The starting design is an antibody Fv set against the phage head-tail adaptor from Pseudoalteromonas.

Starting design: VH: EVQLVESGGGLIQPGGSLRLSCSASEFLVEYYPMTWVRQAPGKGLEWVSIIAVTGSTYYADSVKGRFSISRDDSRNTLYLQMNSLRAEDTAVYYCARARQSYRGDVSYYRFAIWGQGTMVTVSS VL: QSALTQPPSASGSPGQSVTISCTGTRSDVGDGDYVSWYQQHPGKAPKLIISEGNKRRSGVPARFSGSKSGNRASLTVSGLQTEDEADYYCSSSLENSYDQVFGTGTKVTVL

Target: MYRLRASQKRHRAKLFNEEKVQGKRGDSKKLVLLSTVKGLFIKKRGDKDSTDSLEVSTAQATFSCDYRANFESVVCIEVGGIRYNVSDVTNVDLANVKLMFDLERNL

Backbone model:
Amino acid sequence: MYRLRASQKRHRAKLFNEEKVQGKRGDSKKLVLLSTVKGLFIKKRGDKDSTDSLEVSTAQATFSCDYRANFESVVCIEVGGIRYNVSDVTNVDLANVKLMFDLERNL
Amino acid sequence: EVQLVESGGGLIQPGGSLRLSCSASEFLVEYYPMTWVRQAPGKGLEWVSIIAVTGSTYYADSVKGRFSISRDDSRNTLYLQMNSLRAEDTAVYYCARARQSYRGDVSYYRFAIWGQGTMVTVSS
Amino acid sequence: QSALTQPPSASGSPGQSVTISCTGTRSDVGDGDYVSWYQQHPGKAPKLIISEGNKRRSGVPARFSGSKSGNRASLTVSGLQTEDEADYYCSSSLENSYDQVFGTGTKVTVL
Repeated sequence: MYRLRASQKRHRAKLFNEEKVQGKRGDSKKLVLLSTVKGLFIKKRGDKDSTDSLEVSTAQATFSCDYRANFESVVCIEVGGIRYNVSDVTNVDLANVKLMFDLERNL
Repeated sequence: EVQLVESGGGLIQPGGSLRLSCSASEFLVEYYPMTWVRQAPGKGLEWVSIIAVTGSTYYADSVKGRFSISRDDSRNTLYLQMNSLRAEDTAVYYCARARQSYRGDVSYYRFAIWGQGTMVTVSS
Repeated sequence: QSALTQPPSASGSPGQSVTISCTGTRSDVGDGDYVSWYQQHPGKAPKLIISEGNKRRSGVPARFSGSKSGNRASLTVSGLQTEDEADYYCSSSLENSYDQVFGTGTKVTVL
């Protein structure tokens, strides 16, 4: 699968990086908005494995968007007001065309 | 497939220096926190160092001031420069790729991708 | 002393259950919700099996489970099999830090 068609990019997502925060006891971490993009969000049933995450994966959704440099560093994605952890990032076919994010939600 | 391969281990005298390399396949090291973890023979795992995506570096107290973590993004390679080596630095050295998990504003790292390790022996 | 303490050993017969504790000994160790578990067979690199206290990773048999409460996490291996004989380590980040800590390690023996 190569390029997402424009009609497939229906969902607006906020992409977050981790950045350091310099503190008194040393550095700590926070989430910082990197970009807001449109892409394809697919929610999965919570009791079924994805093809790449075998029977025990907790991946609850995927989000795909056009490839951009540094989006591989994205650690969280917010879609529809819900924040997900990024469990894996795939440069589809290593083609620099499409990124796919495996998403997990922990309470 | 996503892989890490360490190299550069060997036998060195106390006070010597050695540089370890960790070559990555099928991902770019610049977009993930990368870490070194060591294991002395018959002992447990000990965290050594981490380099954040931003390039900031952090070290265990036992190696601070003697070891330096770096990465070369053009070669897709992580390094550990080890200076002023001591017998207690004898270990298998693993590199690993980190991922973050957030709960609220607090994150924790997990290490799902590991190399095979390279042995460093510091002995007279 | 390590900031995460584990029993040095645990054992069971095939089919039995073994539970390994991981206890934070310092105030700057996060709670059990952030603990990861690693399995290490002799001569091999560690393998991540549980993350975030109780999330079993891909390819890990269902007989492995994690639990958490406060500054304590536990790994349970039910239906023990001979291939489960290995060293097990918990790990966490120090609170609000890039620093990492591994537990003292537990050798599991299948009798």

Numbering is sequential along each chain. Binder residues are marked VH or VL, and unmarked residues are the target's. Nothing is measured in a lab: structures and outcomes alike are computed.

The third VH loop lies across the target's strands, reaching Glu18, Lys29, Val75 and Val86. The first VH loop meets the helix around Glu72, while VL touches Lys20, Asp27, Lys29 and Glu104. Each variant is built on the best design so far, the incumbent, and compared with it.

Q: VL serine 97 to lysine replaces a residue whose backbone hydrogen-bonds to Lys29. Which way does predicted binding move?

A: Sharply downward. No reliable complex emerges, perhaps because a longer side chain crowds the loop where its backbone meets the target.

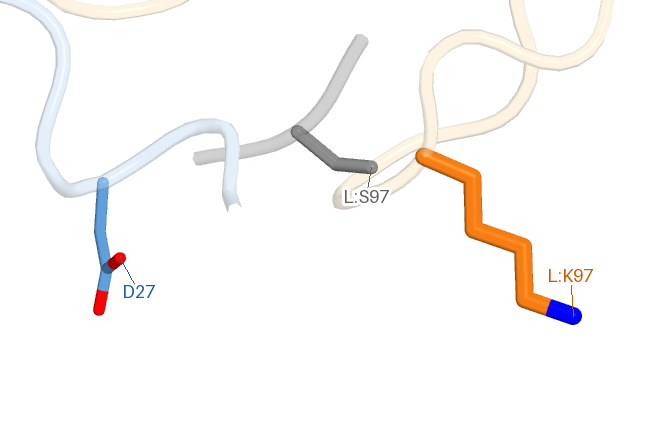
VL serine 97 to lysine near Asp27, with the old side chain gray, the new one orange and target residues blue. Only one of the repeated predictions is pictured each time, with dashes for its possible hydrogen bonds; the discussion ignores those that don't recur across predictions.

Q: VH arginine 110 to methionine removes a charge that only grazes Val86 and Ser87. Is this variant predicted to outperform the incumbent?

A: No, it underperforms badly, with no dependable binding arrangement. Such light contact does not explain the loss; the arginine may support the loop's shape.

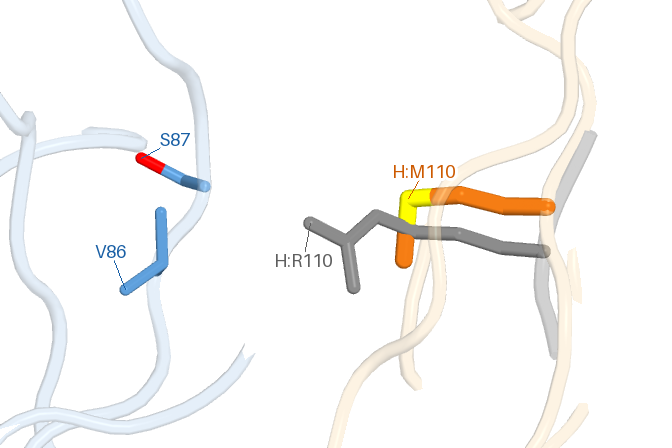
VH arginine 110 to methionine beside Val86 and Ser87.

Q: VL serine 97 to valine revisits the backbone bond to Lys29. Is predicted binding diminished?

A: Yes, greatly, and the docking is again uncertain. Valine is uncharged, so extra bulk or the missing hydroxyl better explains both results here.

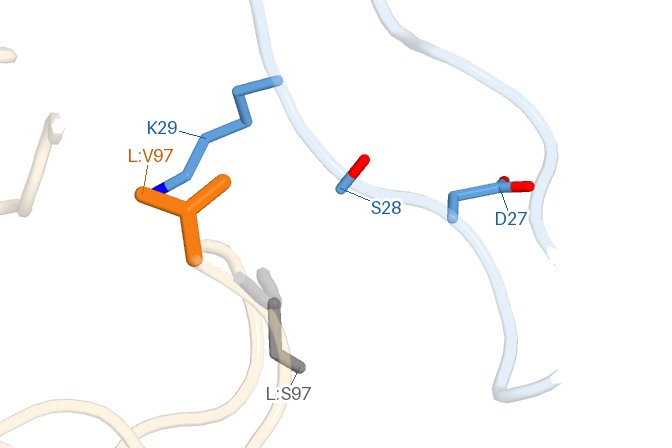
VL serine 97 to valine, overlaid on the earlier design's pose, near Asp27, Ser28 and Lys29.

Q: VH aspartate 105 to glutamate lengthens an acid that brushes Lys29 and Arg83. Is the variant predicted to bind more strongly?

A: No, far more weakly, without a trustworthy placement. The charge is unchanged, so the shorter side chain may matter to the loop's geometry.

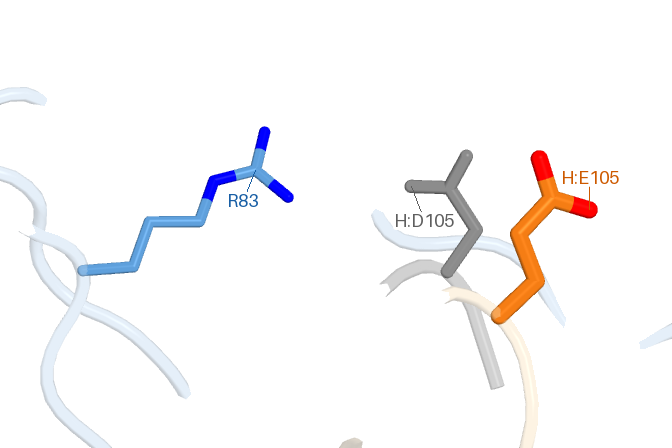
VH aspartate 105 to glutamate near Arg83.

Q: VH leucine 28 to threonine changes a residue that scarcely reaches Glu72. Would you keep it or drop it?

A: Keep it; predicted binding improves, making this the incumbent. VH Thr28 hydrogen-bonds to Glu72 through both backbone and side chain, and VH Tyr32 now bonds to and rests against that glutamate. A small hydroxyl group probably suits the carboxylate better than leucine's hydrocarbon does.

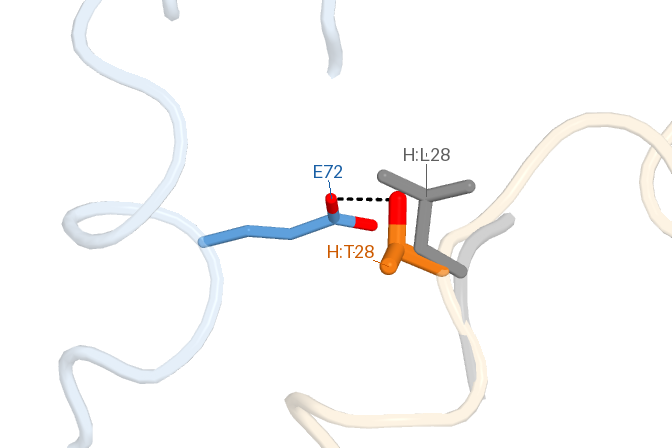
VH leucine 28 to threonine beside Glu72.

Q: VH alanine 52 to tyrosine enlarges a residue with no lasting target contact. Would that make modelled binding worse or better?

A: Much worse, leaving no credible complex. The contacts offer no explanation, though a large ring may disturb neighbouring loops.

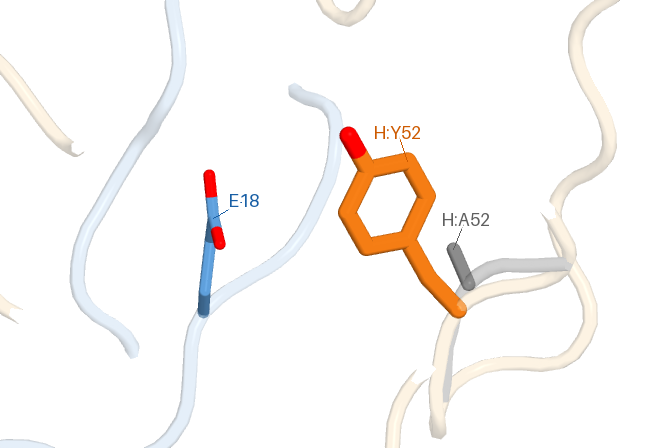
VH alanine 52 to tyrosine near Glu18.

Q: VL asparagine 54 to serine shortens a side chain that skims Val56. In which direction does predicted binding go?

A: Steeply downward, and the Fv cannot be placed with confidence. That faint contact leaves the cause unclear.

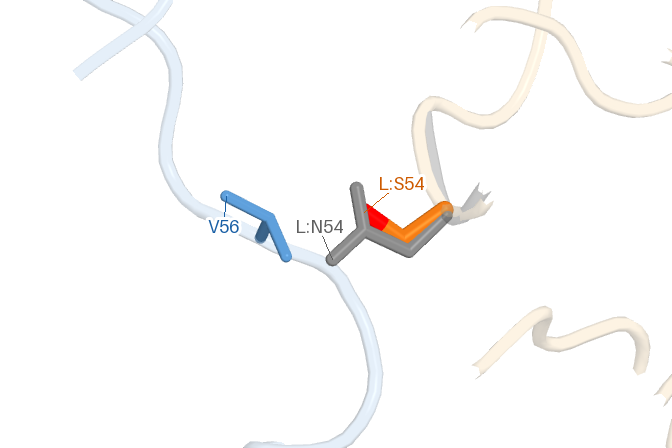
VL asparagine 54 to serine, overlaid on the earlier design's pose, near Val56.

Q: VH serine 101 to leucine comes with VH tyrosine 102 to tryptophan. The serine grazes Asn85. The tyrosine hydrogen-bonds to Glu18, lies against Glu18, Leu31, Val75 and Cys76, and bonds through its backbone to Asn85 and Asn106. Does the pair outperform the incumbent in prediction?

A: No, it underperforms. The leucine makes only glancing contact. The tryptophan covers Lys30, Leu31, Val75 and Cys76 but misses Glu18, which also loses contacts with VH Gln100 and VH Tyr109. VL Tyr98 gains a bond there, yet the net loss around Glu18 may be the cost. Neither substitution can be blamed alone.

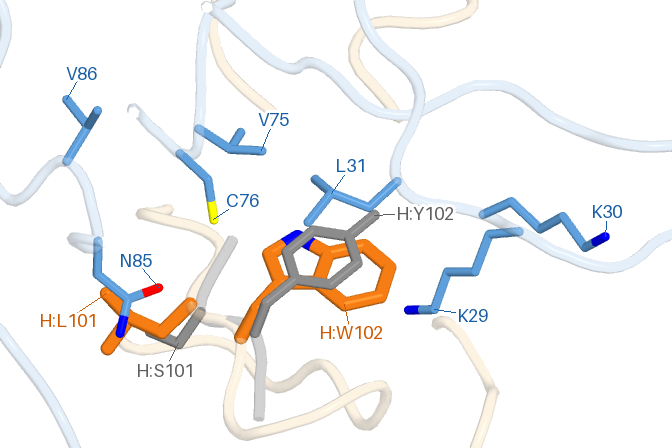
VH serine 101 to leucine and VH tyrosine 102 to tryptophan near Leu31, Val75, Cys76 and Asn85.

Q: VL asparagine 96 to aspartate comes with VL tyrosine 98 to aspartate. The asparagine has no steady contact, while the tyrosine rests on Lys20, Asp27, Ser28 and Lys29. Is predicted binding diminished?

A: Yes, diminished. VL Asp98 forms a salt bridge with Lys29, and VL Asp96 stays out of contact. The ring's packing disappears, along with VH hydrogen bonds to Lys20, Asp27 and Glu72. The new charge pair seems poor compensation, although the two substitutions are not separated.

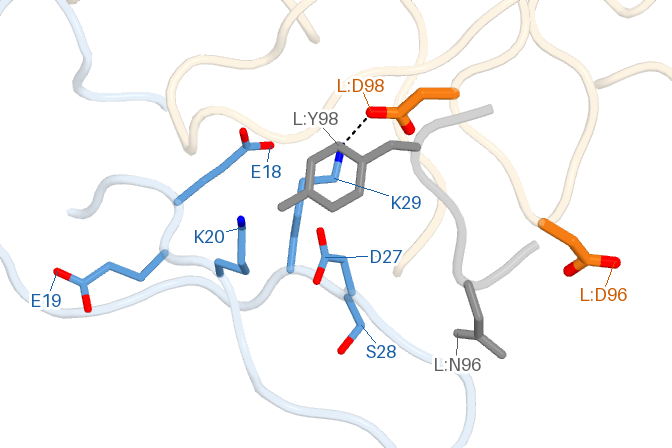
VL asparagine 96 and VL tyrosine 98, each to aspartate, near Lys20, Asp27 and Lys29.

Q: VH tyrosine 102 to tryptophan returns, at the site spanning Glu18 to Cys76, now with VL glutamate 95 to serine, where there is no steady contact. Is stronger binding predicted?

A: Yes, it appears stronger, and both substitutions enter the incumbent. This time VH Trp102 keeps the Glu18 hydrogen bond and the tyrosine's packing partners while adding Lys29 and Lys30. VL Ser95 remains off the target, and a like-charge approach between VL Glu52 and Glu104 disappears. The broader ring plausibly helps when Glu18 stays engaged, but the credit cannot be divided.

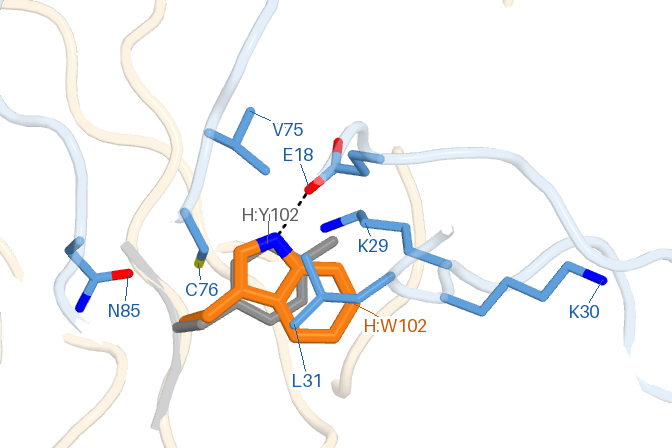
VH tyrosine 102 to tryptophan among Glu18, Lys29, Lys30, Leu31, Val75 and Cys76.

Q: VL serine 97 to glycine strips the side chain from the residue bonded to Lys29. Keep it or drop it?

A: Drop it; predicted binding suffers, though less drastically than with lysine or valine. The backbone bond survives, but VH Trp102 leaves Val75 and VH Ser107 loses its bond to Glu18. Serine may be small enough to fit while steadying the loop better than glycine.

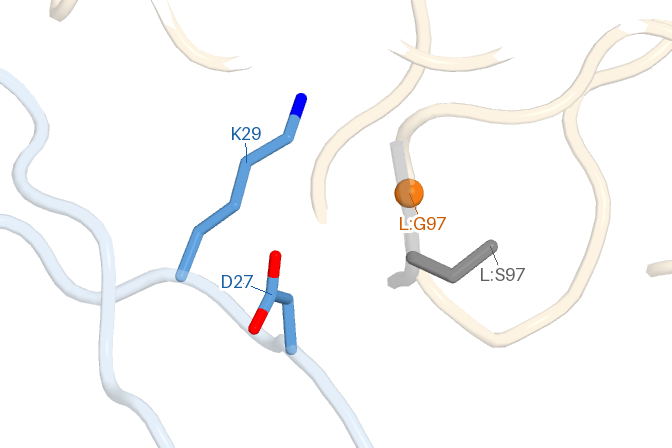
VL serine 97 to glycine near Asp27 and Lys29.

Q: VH arginine 99 to tyrosine replaces a side chain that hydrogen-bonds to the backbone of Val74 and Val86 and leans on Val86. Would modelled binding be worse or better?

A: Far worse. The tyrosine lies against Ser87 and Glu104, bonding to the latter, and VH Thr28 loses its bonds to Glu72. Arginine can donate hydrogen bonds to two backbone carbonyls at once, a bridge that the ring presumably cannot reproduce.

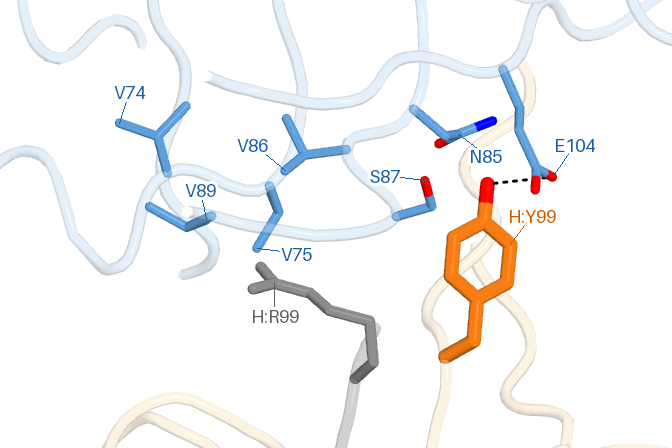
VH arginine 99 to tyrosine near Val74, Val86, Ser87 and Glu104.

Q: VH threonine 54 to lysine comes with VH valine 106 to histidine. The threonine brushes Glu19 and Lys20, and the valine has no steady contact. Which way does predicted binding move?

A: Upward, so both join the incumbent. VH Lys54 makes a salt bridge with Glu19, while VH His106 stays clear of the target. VL Lys55 gains a bond to Asn106 as VH Ser56 loses one to Lys20. The charge pair is a likely contributor, though it is never tested alone.

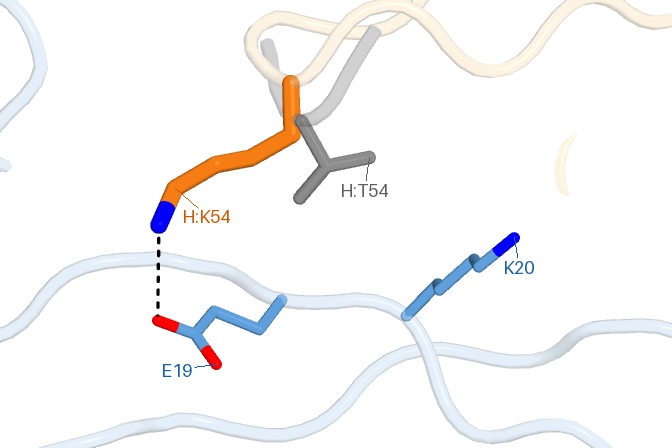
VH threonine 54 to lysine beside Glu19 and Lys20.

Q: VH tyrosine 31 to glutamine removes a ring lying across Ala69, Asn70, Glu72 and Ser73. Is the variant expected to outperform the incumbent?

A: No, it falls far short. Glutamine touches only Glu72, and VH Trp102 and VH Ser107 lose their bonds to Glu18. The broad ring probably seats the Fv against this helix as a slender side chain cannot.

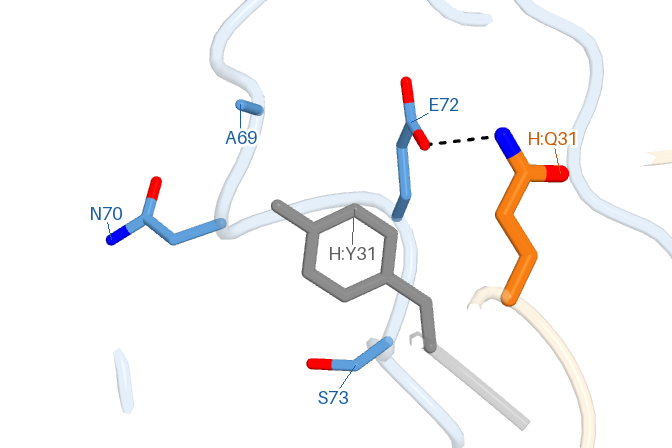
VH tyrosine 31 to glutamine beside Ala69, Asn70, Glu72 and Ser73.

Q: VH arginine 99 to phenylalanine replaces the side chain that bridges the Val74 and Val86 backbones and now rests on Ser87. Is predicted binding diminished?

A: Yes, severely, with no convincing complex. As with tyrosine, a ring appears unable to stand in for arginine's hydrogen bonds.

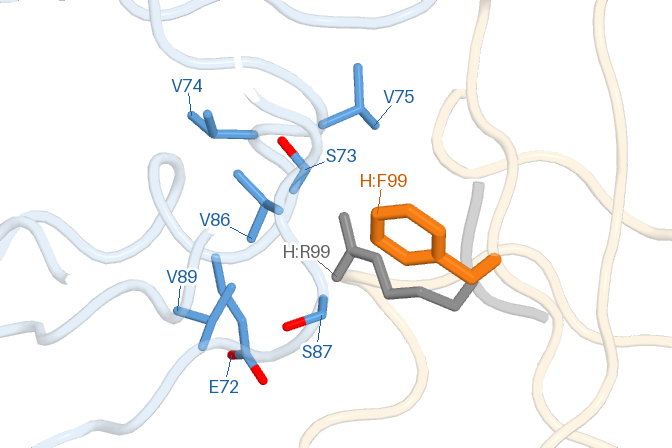
VH arginine 99 to phenylalanine, overlaid on the earlier design's pose, near Val74, Val86 and Ser87.

The best design carries VH Thr28, VH Lys54, VH Trp102, VH His106 and VL Ser95. It is predicted to bind far better than the start, with a confidently modelled interface.

Final design: VH: EVQLVESGGGLIQPGGSLRLSCSASEFTVEYYPMTWVRQAPGKGLEWVSIIAVKGSTYYADSVKGRFSISRDDSRNTLYLQMNSLRAEDTAVYYCARARQSWRGDHSYYRFAIWGQGTMVTVSS VL: QSALTQPPSASGSPGQSVTISCTGTRSDVGDGDYVSWYQQHPGKAPKLIISEGNKRRSGVPARFSGSKSGNRASLTVSGLQTEDEADYYCSSSLSNSYDQVFGTGTKVTVL

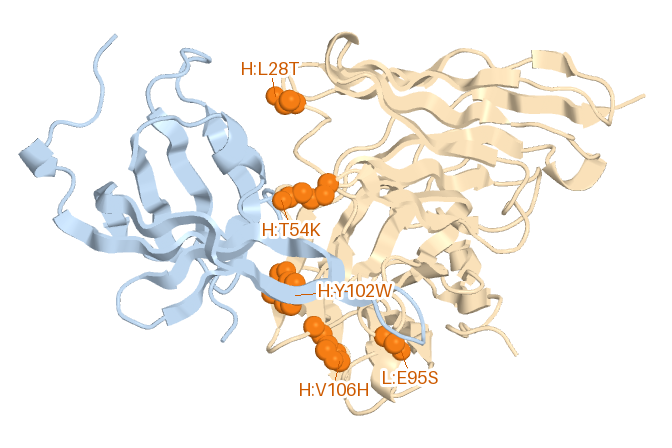
The whole final complex, with the target pale blue, the binder pale orange and side chains that differ from the start as orange spheres.

What does this target want from a binder? The predictions favor arginine at VH 99 for the Val74 and Val86 backbones, tyrosine at VH 31 across the helix, and a small hydroxyl side chain at VH 28 for Glu72. They favor a large aromatic at VH 102 that covers Leu31, Val75 and Cys76 while bonding to Glu18, and serine at VL 97 beside Lys29. With less certainty, since the evidence comes from paired substitutions, they favor lysine at VH 54 facing Glu19 and tyrosine at VL 98 over Lys20, Asp27 and Lys29.

They argue against aromatic rings at VH 99 or VH 52, giving up the ring at VH 31, and either enlarging or removing the side chain at VL 97. They also favor leaving VH Asp105, VH Arg110 and VL Asn54 in place, since even a residue that hardly meets the target can be costly to change.